# Nanobody variants against a sea krait phospholipase A2

A loop phenylalanine, with leucines close by, marks the site where this nanobody is modelled on basic phospholipase A2 PC1 from Laticauda colubrina. All structures and binding outcomes here are computed, not measured, and may be mistaken.

Target sequence: NLVQFSELIQCVNKGKRATYHYMDYGCYCGKGGSGTPVDALDRCCKTHDDCYGQAEKKGCFPLLSLYNFACFPGAPQCGKGNTCQRFVCACDLKAALCFAKSPYNNNNYNIDIKKKCQTLIYMRLQTQ

Starting nanobody: EVQLVESGGGLVQPGRSLTLSCAASGSSIEYDLMGWYRQAPGKQRELVAAIKLGRTYYADSVKGRFTISRDNAKNSIYLQMNSLRPEDTALYYCARLVKGSYYELYWGQGTQVTVSS

This is the structural model for those sequences.
Amino acid sequence: NLVQFSELIQCVNKGKRATYHYMDYGCYCGKGGSGTPVDALDRCCKTHDDCYGQAEKKGCFPLLSLYNFACFPGAPQCGKGNTCQRFVCACDLKAALCFAKSPYNNNNYNIDIKKKCQTLIYMRLQTQ
Amino acid sequence: EVQLVESGGGLVQPGRSLTLSCAASGSSIEYDLMGWYRQAPGKQRELVAAIKLGRTYYADSVKGRFTISRDNAKNSIYLQMNSLRPEDTALYYCARLVKGSYYELYWGQGTQVTVSS
């Protein structure tokens, strides 16, 4: 769940950046879900959202899944678990690793999703 | 303020049934992700069942025996537990995931289920 995801993020980045920085970033990190990702970090979040979508198609509930992982320095590993736990842990681990290697642009934190995360089709529909 | 109150726990014999209830205060649970967790002594808490709209999840250990349901009019979820076994003995918690600016996970106080001869 989100607690374990935060712990994975902190395990990989070793406390260099608090988790809240990733909870409202670009078009996909946190509350977004549309448009073209604004940068590499936002692409990490889009991939993570898609991974959760695949877990849901398998009948999993990613936001409630309690999985185990071990935090070896710089190298966390997902623990044993059922199919849902392993899948969701893999989604979160991939995202945490992706975050750690992606540049963070403060200008992309807390952006105006209504203006910056629309496709051309959505913009035409919303001009009414 | 969000509050969750579980009820319906108790001592029952193996093979019997119980229904757990979880009443939520405040806003409607209709679109929320709701779940039942359990924790047996000396073990970690585990997700037993979850519901969101028309989708449900069950842990492998309870599939076919337990059923989660939601009653929007009573703002409550239920866990029907059939064919109870001693290994189902645990403190059962209701959980509610509420989406605001952030996701927040709320817990009830728990209701004890003991399955013993």

Numbering is sequential along each chain. Every replacement is in the binder, and the starting design is the first running best.

## G35Y+I51M

Problem: Gly35 in CDR1 grazes target Leu64, and Ile51 in CDR2 grazes target Phe61. Does G35Y+I51M leave the target bound more firmly than the running best does?

Solution: No, less firmly, by prediction. No reliable pose emerges, so contacts cannot explain the loss.

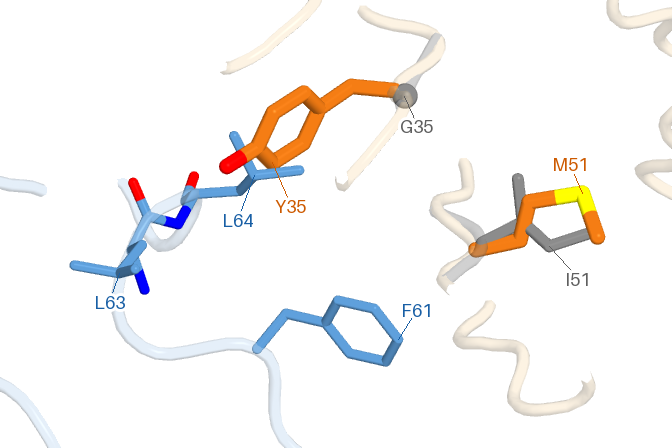
G35Y+I51M laid onto the earlier pose near target Phe61, Leu63 and Leu64, with old side chains gray, new ones orange and target residues blue. In every panel, a dashed line is a polar contact in that particular model; some don't hold up in repeat predictions, and the text doesn't count them.

## S101R

Problem: Ser101 in CDR3 has no lasting contact with the target. Describe how S101R binds compared with the running best.

Solution: It is predicted to bind more tightly and becomes the running best. Arg101 forms a salt bridge with target Asp24, probably supplying reach and charge that serine lacks.

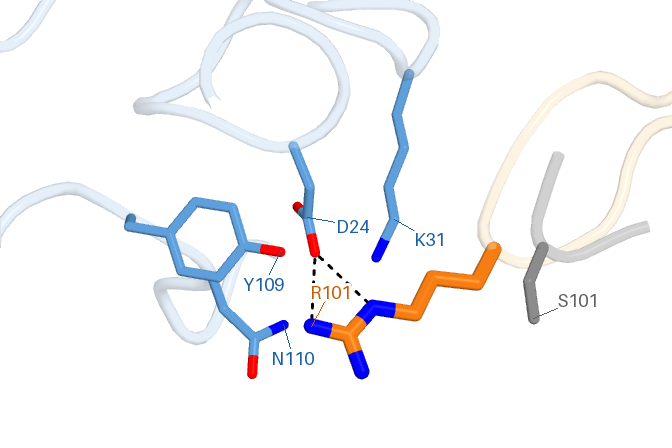
S101R with target Asp24, Lys31, Tyr109 and Asn110.

## L97V+Y102R

Problem: In CDR3, Leu97 rests against target Leu63, and Tyr102 against target Met23. How would you characterise the impact of L97V+Y102R on the bound state?

Solution: The modelled bound state is stabilised, and both replacements carry forward. Val97 meets target Leu63 and Leu64, while Arg102 stays on Met23. Binder Tyr103 trades target Leu2 for Lys31. The compact valine may fit the leucines better, but neither replacement is tested alone.

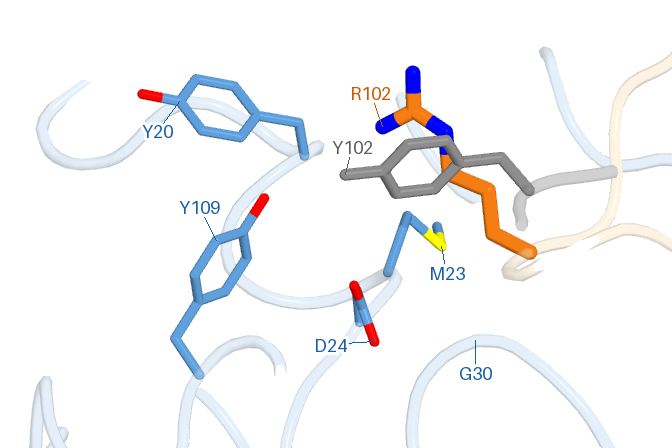
Y102R with target Tyr20, Met23 and Asp24.

## T56A+R101L

Problem: Thr56 in CDR2 brushes target Phe61. Binder Arg101 pairs with target Asp24, lies against Asn110 and hydrogen-bonds to the Ile111 backbone. How would T56A+R101L change the interaction?

Solution: It would be expected to weaken it. Ala56 still brushes Phe61, but Leu101 only skims target Lys31. Binder Arg55 and Tyr103 lose their packing against Phe61 and Lys31, respectively. Leucine's inability to make arginine's polar contacts is a plausible cause, though T56A may contribute.

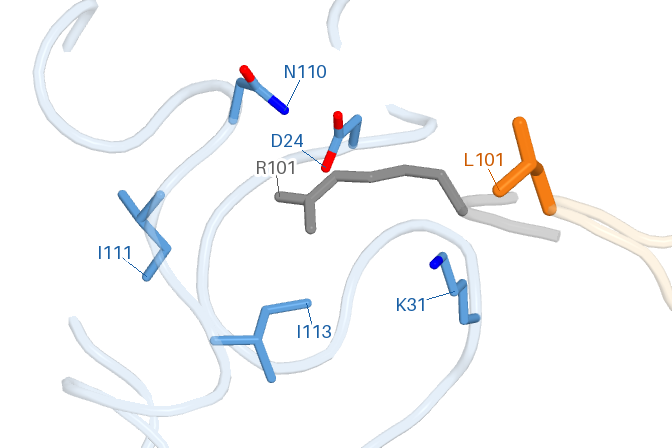
R101L with target Asp24, Lys31, Asn110 and Ile111.

## Y57L

Problem: Tyr57 in CDR2 leans on target Phe61. Does Y57L leave the target more firmly bound?

Solution: No, the computed hold is less firm. Leu57 contacts target Cys60 and Phe61, while binder Tyr103 loses target Lys31. An aromatic ring may suit Phe61 better than a branched aliphatic chain does.

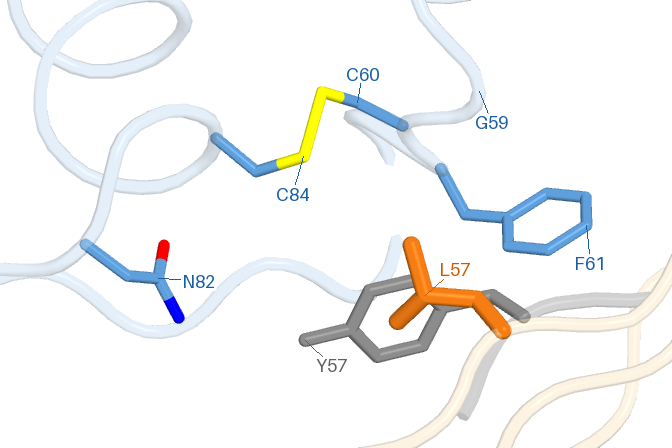
Y57L with target Cys60, Phe61 and Asn82.

## Y57D+R101P

Problem: Binder Tyr57 sits against target Phe61, and binder Arg101 engages target Asp24, Asn110 and Ile111. Describe how Y57D+R101P binds relative to the running best.

Solution: It is predicted to bind far more weakly, and its pose is uncertain. Aspartate would put charge beside a hydrophobic ring, while proline removes the salt bridge and may distort CDR3. Either could be costly.

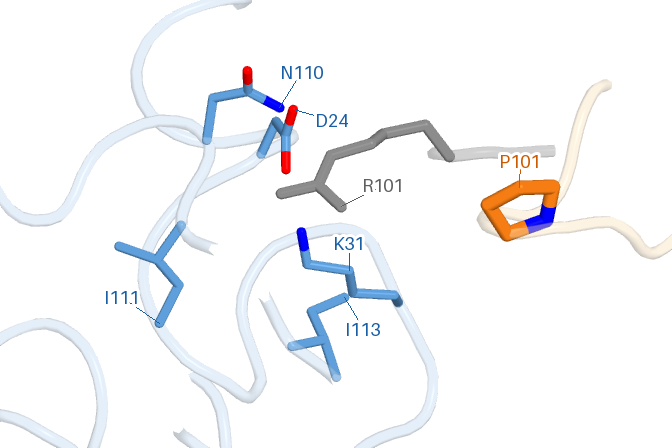
R101P with target Asp24, Asn110 and Ile111.

## L33D+R102V

Problem: Leu33 in CDR1 touches target Phe61 and Leu64, and Arg102 in CDR3 touches target Met23. What impact does L33D+R102V have on the bound state?

Solution: It is stabilised in the prediction, making this variant the running best. Asp33 keeps Leu64 but sits near the like charge of target Glu56, and Val102 has no consistent partner. These contacts do not explain the gain.

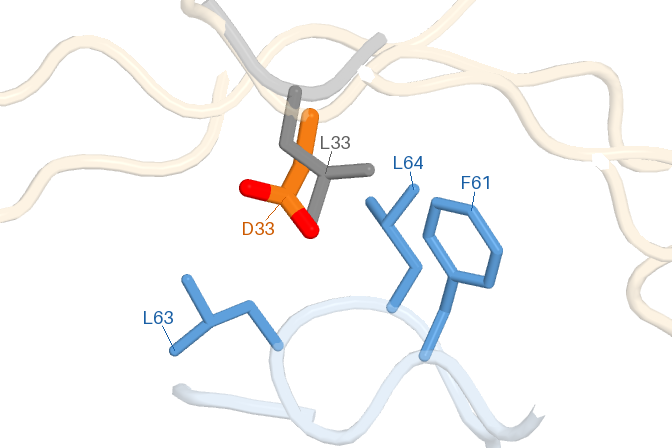
L33D with target Phe61, Leu63 and Leu64.

## V97Q+L105N

Problem: In CDR3, Val97 nestles against target Leu63 and Leu64, and Leu105 against target Asn1. How would V97Q+L105N change the interaction?

Solution: It would weaken the modelled interaction. Gln97 retains only Leu63, and Asn105 just grazes Asn1 and Leu63. Binder Asp33 gains target Phe61 and binder Tyr57 gains target Cys84, but binder Arg101 loses its packing against target Asp24. Polar amides probably replace the hydrophobic packing poorly, though their separate effects are unknown.

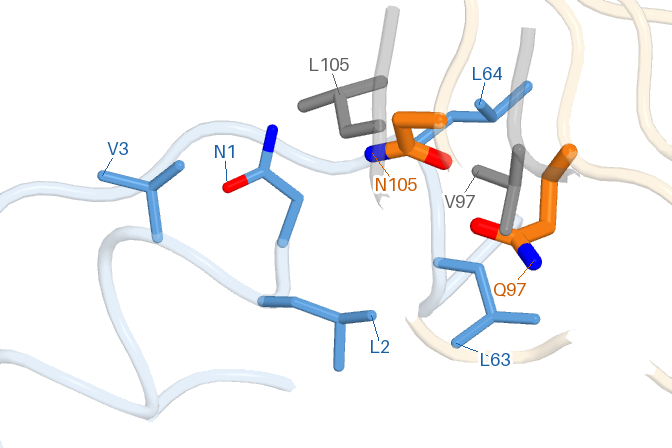
V97Q+L105N with target Asn1, Leu63 and Leu64.

## R55M+L105T

Problem: Arg55 in CDR2 lies along target Glu56 and Phe61 and hydrogen-bonds to the backbone of Glu56 and Cys60. Binder Leu105 meets target Asn1. Is the target held more firmly with R55M+L105T?

Solution: No, it is predicted to be held less firmly. Met55 keeps the packing without the hydrogen bonds, and Thr105 makes no stable contact. Binder Lys52 gains a salt bridge to Glu56, while binder Val97 loses target Leu64. The losses at either replaced position could be responsible.

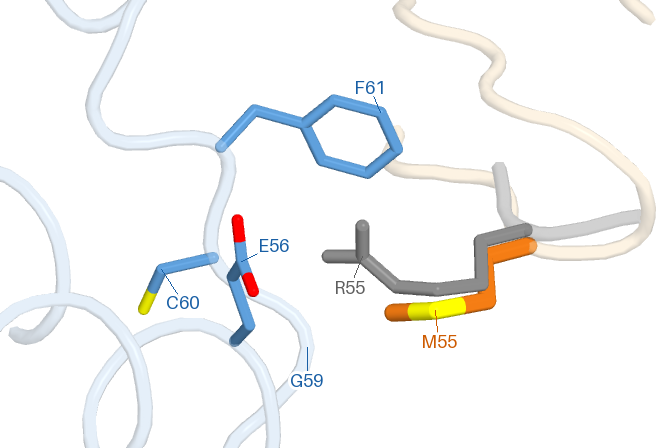
R55M with target Glu56, Cys60 and Phe61.

## D33P+R101D

Problem: Binder Asp33 contacts target Leu64 near Glu56, while binder Arg101 holds target Asp24 and the Ile111 backbone. Describe how D33P+R101D binds compared with the running best.

Solution: Its computed binding is far weaker. Pro33 keeps Leu64, but Asp101 merely brushes target Lys31. Binder Arg55 loses its Glu56 packing and its hydrogen bond to target Cys60. Reversing the charge likely turns attraction to Asp24 into repulsion, and proline may add strain.

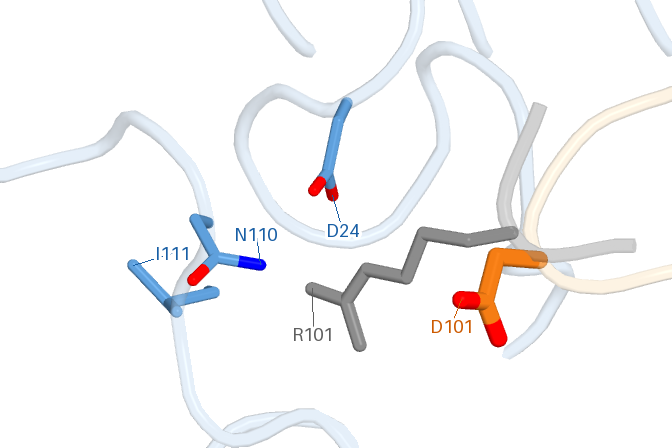
R101D with target Asp24, Asn110 and Ile111.

## Y103E

Problem: Tyr103 in CDR3 rests on target Lys31 and Leu63. How would you characterise the effect of Y103E on the bound state?

Solution: The predicted bound state is essentially unaltered, and Tyr103 stays. Glu103 keeps Leu63 but forms no salt bridge with Lys31. The ring appears dispensable here.

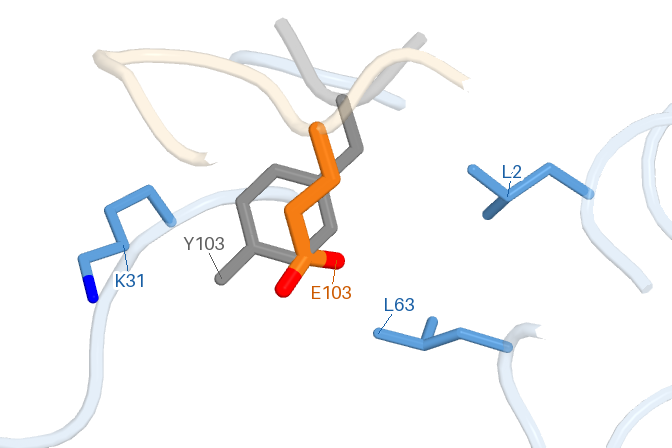
Y103E with target Leu2, Lys31 and Leu63.

## M34T

Problem: Met34 in CDR1 scarcely reaches target Leu64. How would M34T change the interaction?

Solution: It likely wouldn't change it, by prediction, and Met34 stays. Thr34 is just as marginal a contact, which may explain the tolerance. Binder Lys99 gains contact with target Lys31 without evident benefit.

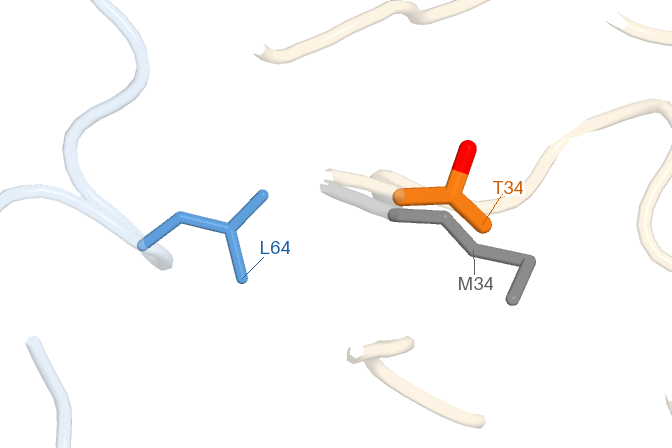
M34T with target Leu64.

## R55A+L105V

Problem: Binder Arg55 hydrogen-bonds to the target backbone at Glu56 and Cys60 and lies against Phe61, while binder Leu105 touches target Asn1. Does R55A+L105V hold the target more firmly?

Solution: No, a looser hold is expected. Ala55 keeps only Phe61, and Val105 skims target Leu2. Binder Lys52 again pairs with Glu56, apparently without making up for the lost hydrogen bonds and packing. The two replacements' effects cannot be separated.

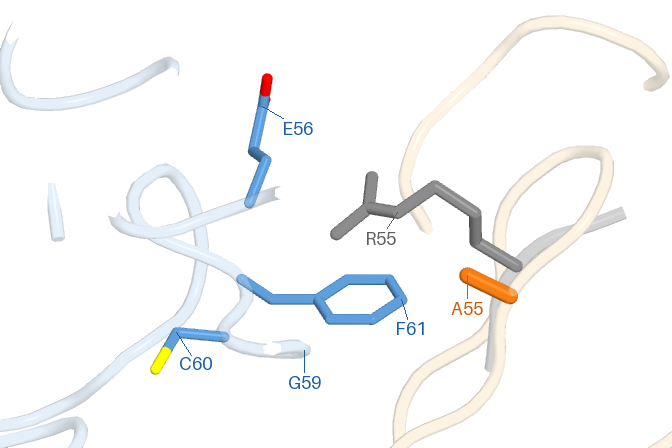
R55A with target Glu56, Cys60 and Phe61.

## D33M+R101D

Problem: Binder Asp33 sits on target Leu64 near Glu56, and binder Arg101 links target Asp24 and Ile111. Describe how D33M+R101D binds relative to the running best.

Solution: It is predicted to bind far more weakly. Met33 spreads across target Phe61, Leu63 and Leu64, yet Asp101 hardly reaches target Lys31, and binder Arg55 loses its Glu56 packing. Both variants containing R101D suffer large losses, which suggests that the charge reversal matters, although neither isolates it.

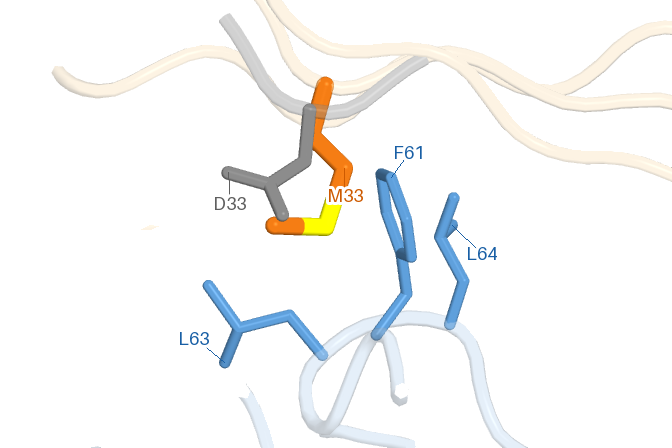
D33M with target Phe61, Leu63 and Leu64.

## Y31D

Problem: Tyr31 in CDR1 has no persistent target contact. What is the impact of Y31D on the bound state?

Solution: The modelled bound state is about the same, and Tyr31 stays. Asp31 also finds no regular partner, so this position probably lies outside the interface.

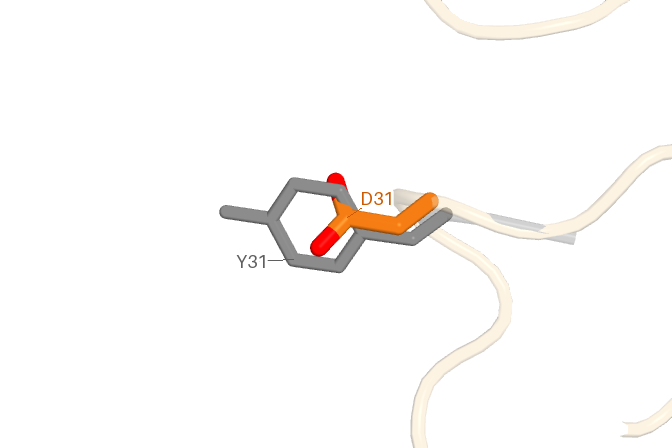
Y31D, with no target residue near enough to draw.

## S101R+L97V+L33D+Y102V

The overall best carries these replacements, with position 102 passing through arginine to valine. Its predicted binding is far better than the start's, and its interface is modelled with confidence.

Final nanobody: EVQLVESGGGLVQPGRSLTLSCAASGSSIEYDDMGWYRQAPGKQRELVAAIKLGRTYYADSVKGRFTISRDNAKNSIYLQMNSLRPEDTALYYCARVVKGRVYELYWGQGTQVTVSS

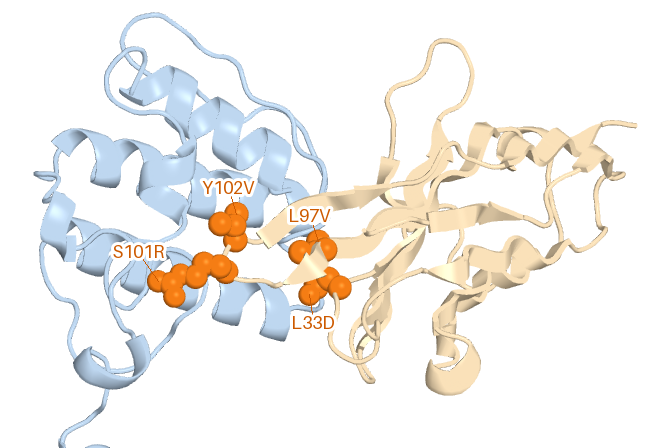
The whole final complex, with the target pale blue, the binder pale orange and side chains that differ from the start as orange spheres.

## What this target wants from a binder

The predictions favour hydrophobic cover for the target's loop, with polar anchors around it. Binder Ala50, Lys52, Arg55 and Tyr57 surround target Phe61, and tyrosine is preferred to leucine at 57. Binder Val97 and framework Tyr37, Arg45 and Leu47 cover target Leu63, Leu64 and Leu66, although those framework positions are never varied.

The clearest preference is arginine at binder position 101, reaching target Asp24 and the Ile111 backbone. Paired replacements also support arginine at 55 for backbone hydrogen bonds, a compact hydrophobic residue at 97 and leucine at 105. Asp33 and Val102 are favoured together for unclear reasons, while binder positions 31, 34 and 103 tolerate the replacements tried.

The predictions disfavour variants that put aspartate, proline or leucine at 101, remove the ring at 57, replace Arg55 and Leu105 together, place amides at both 97 and 105, or combine Tyr35 with Met51.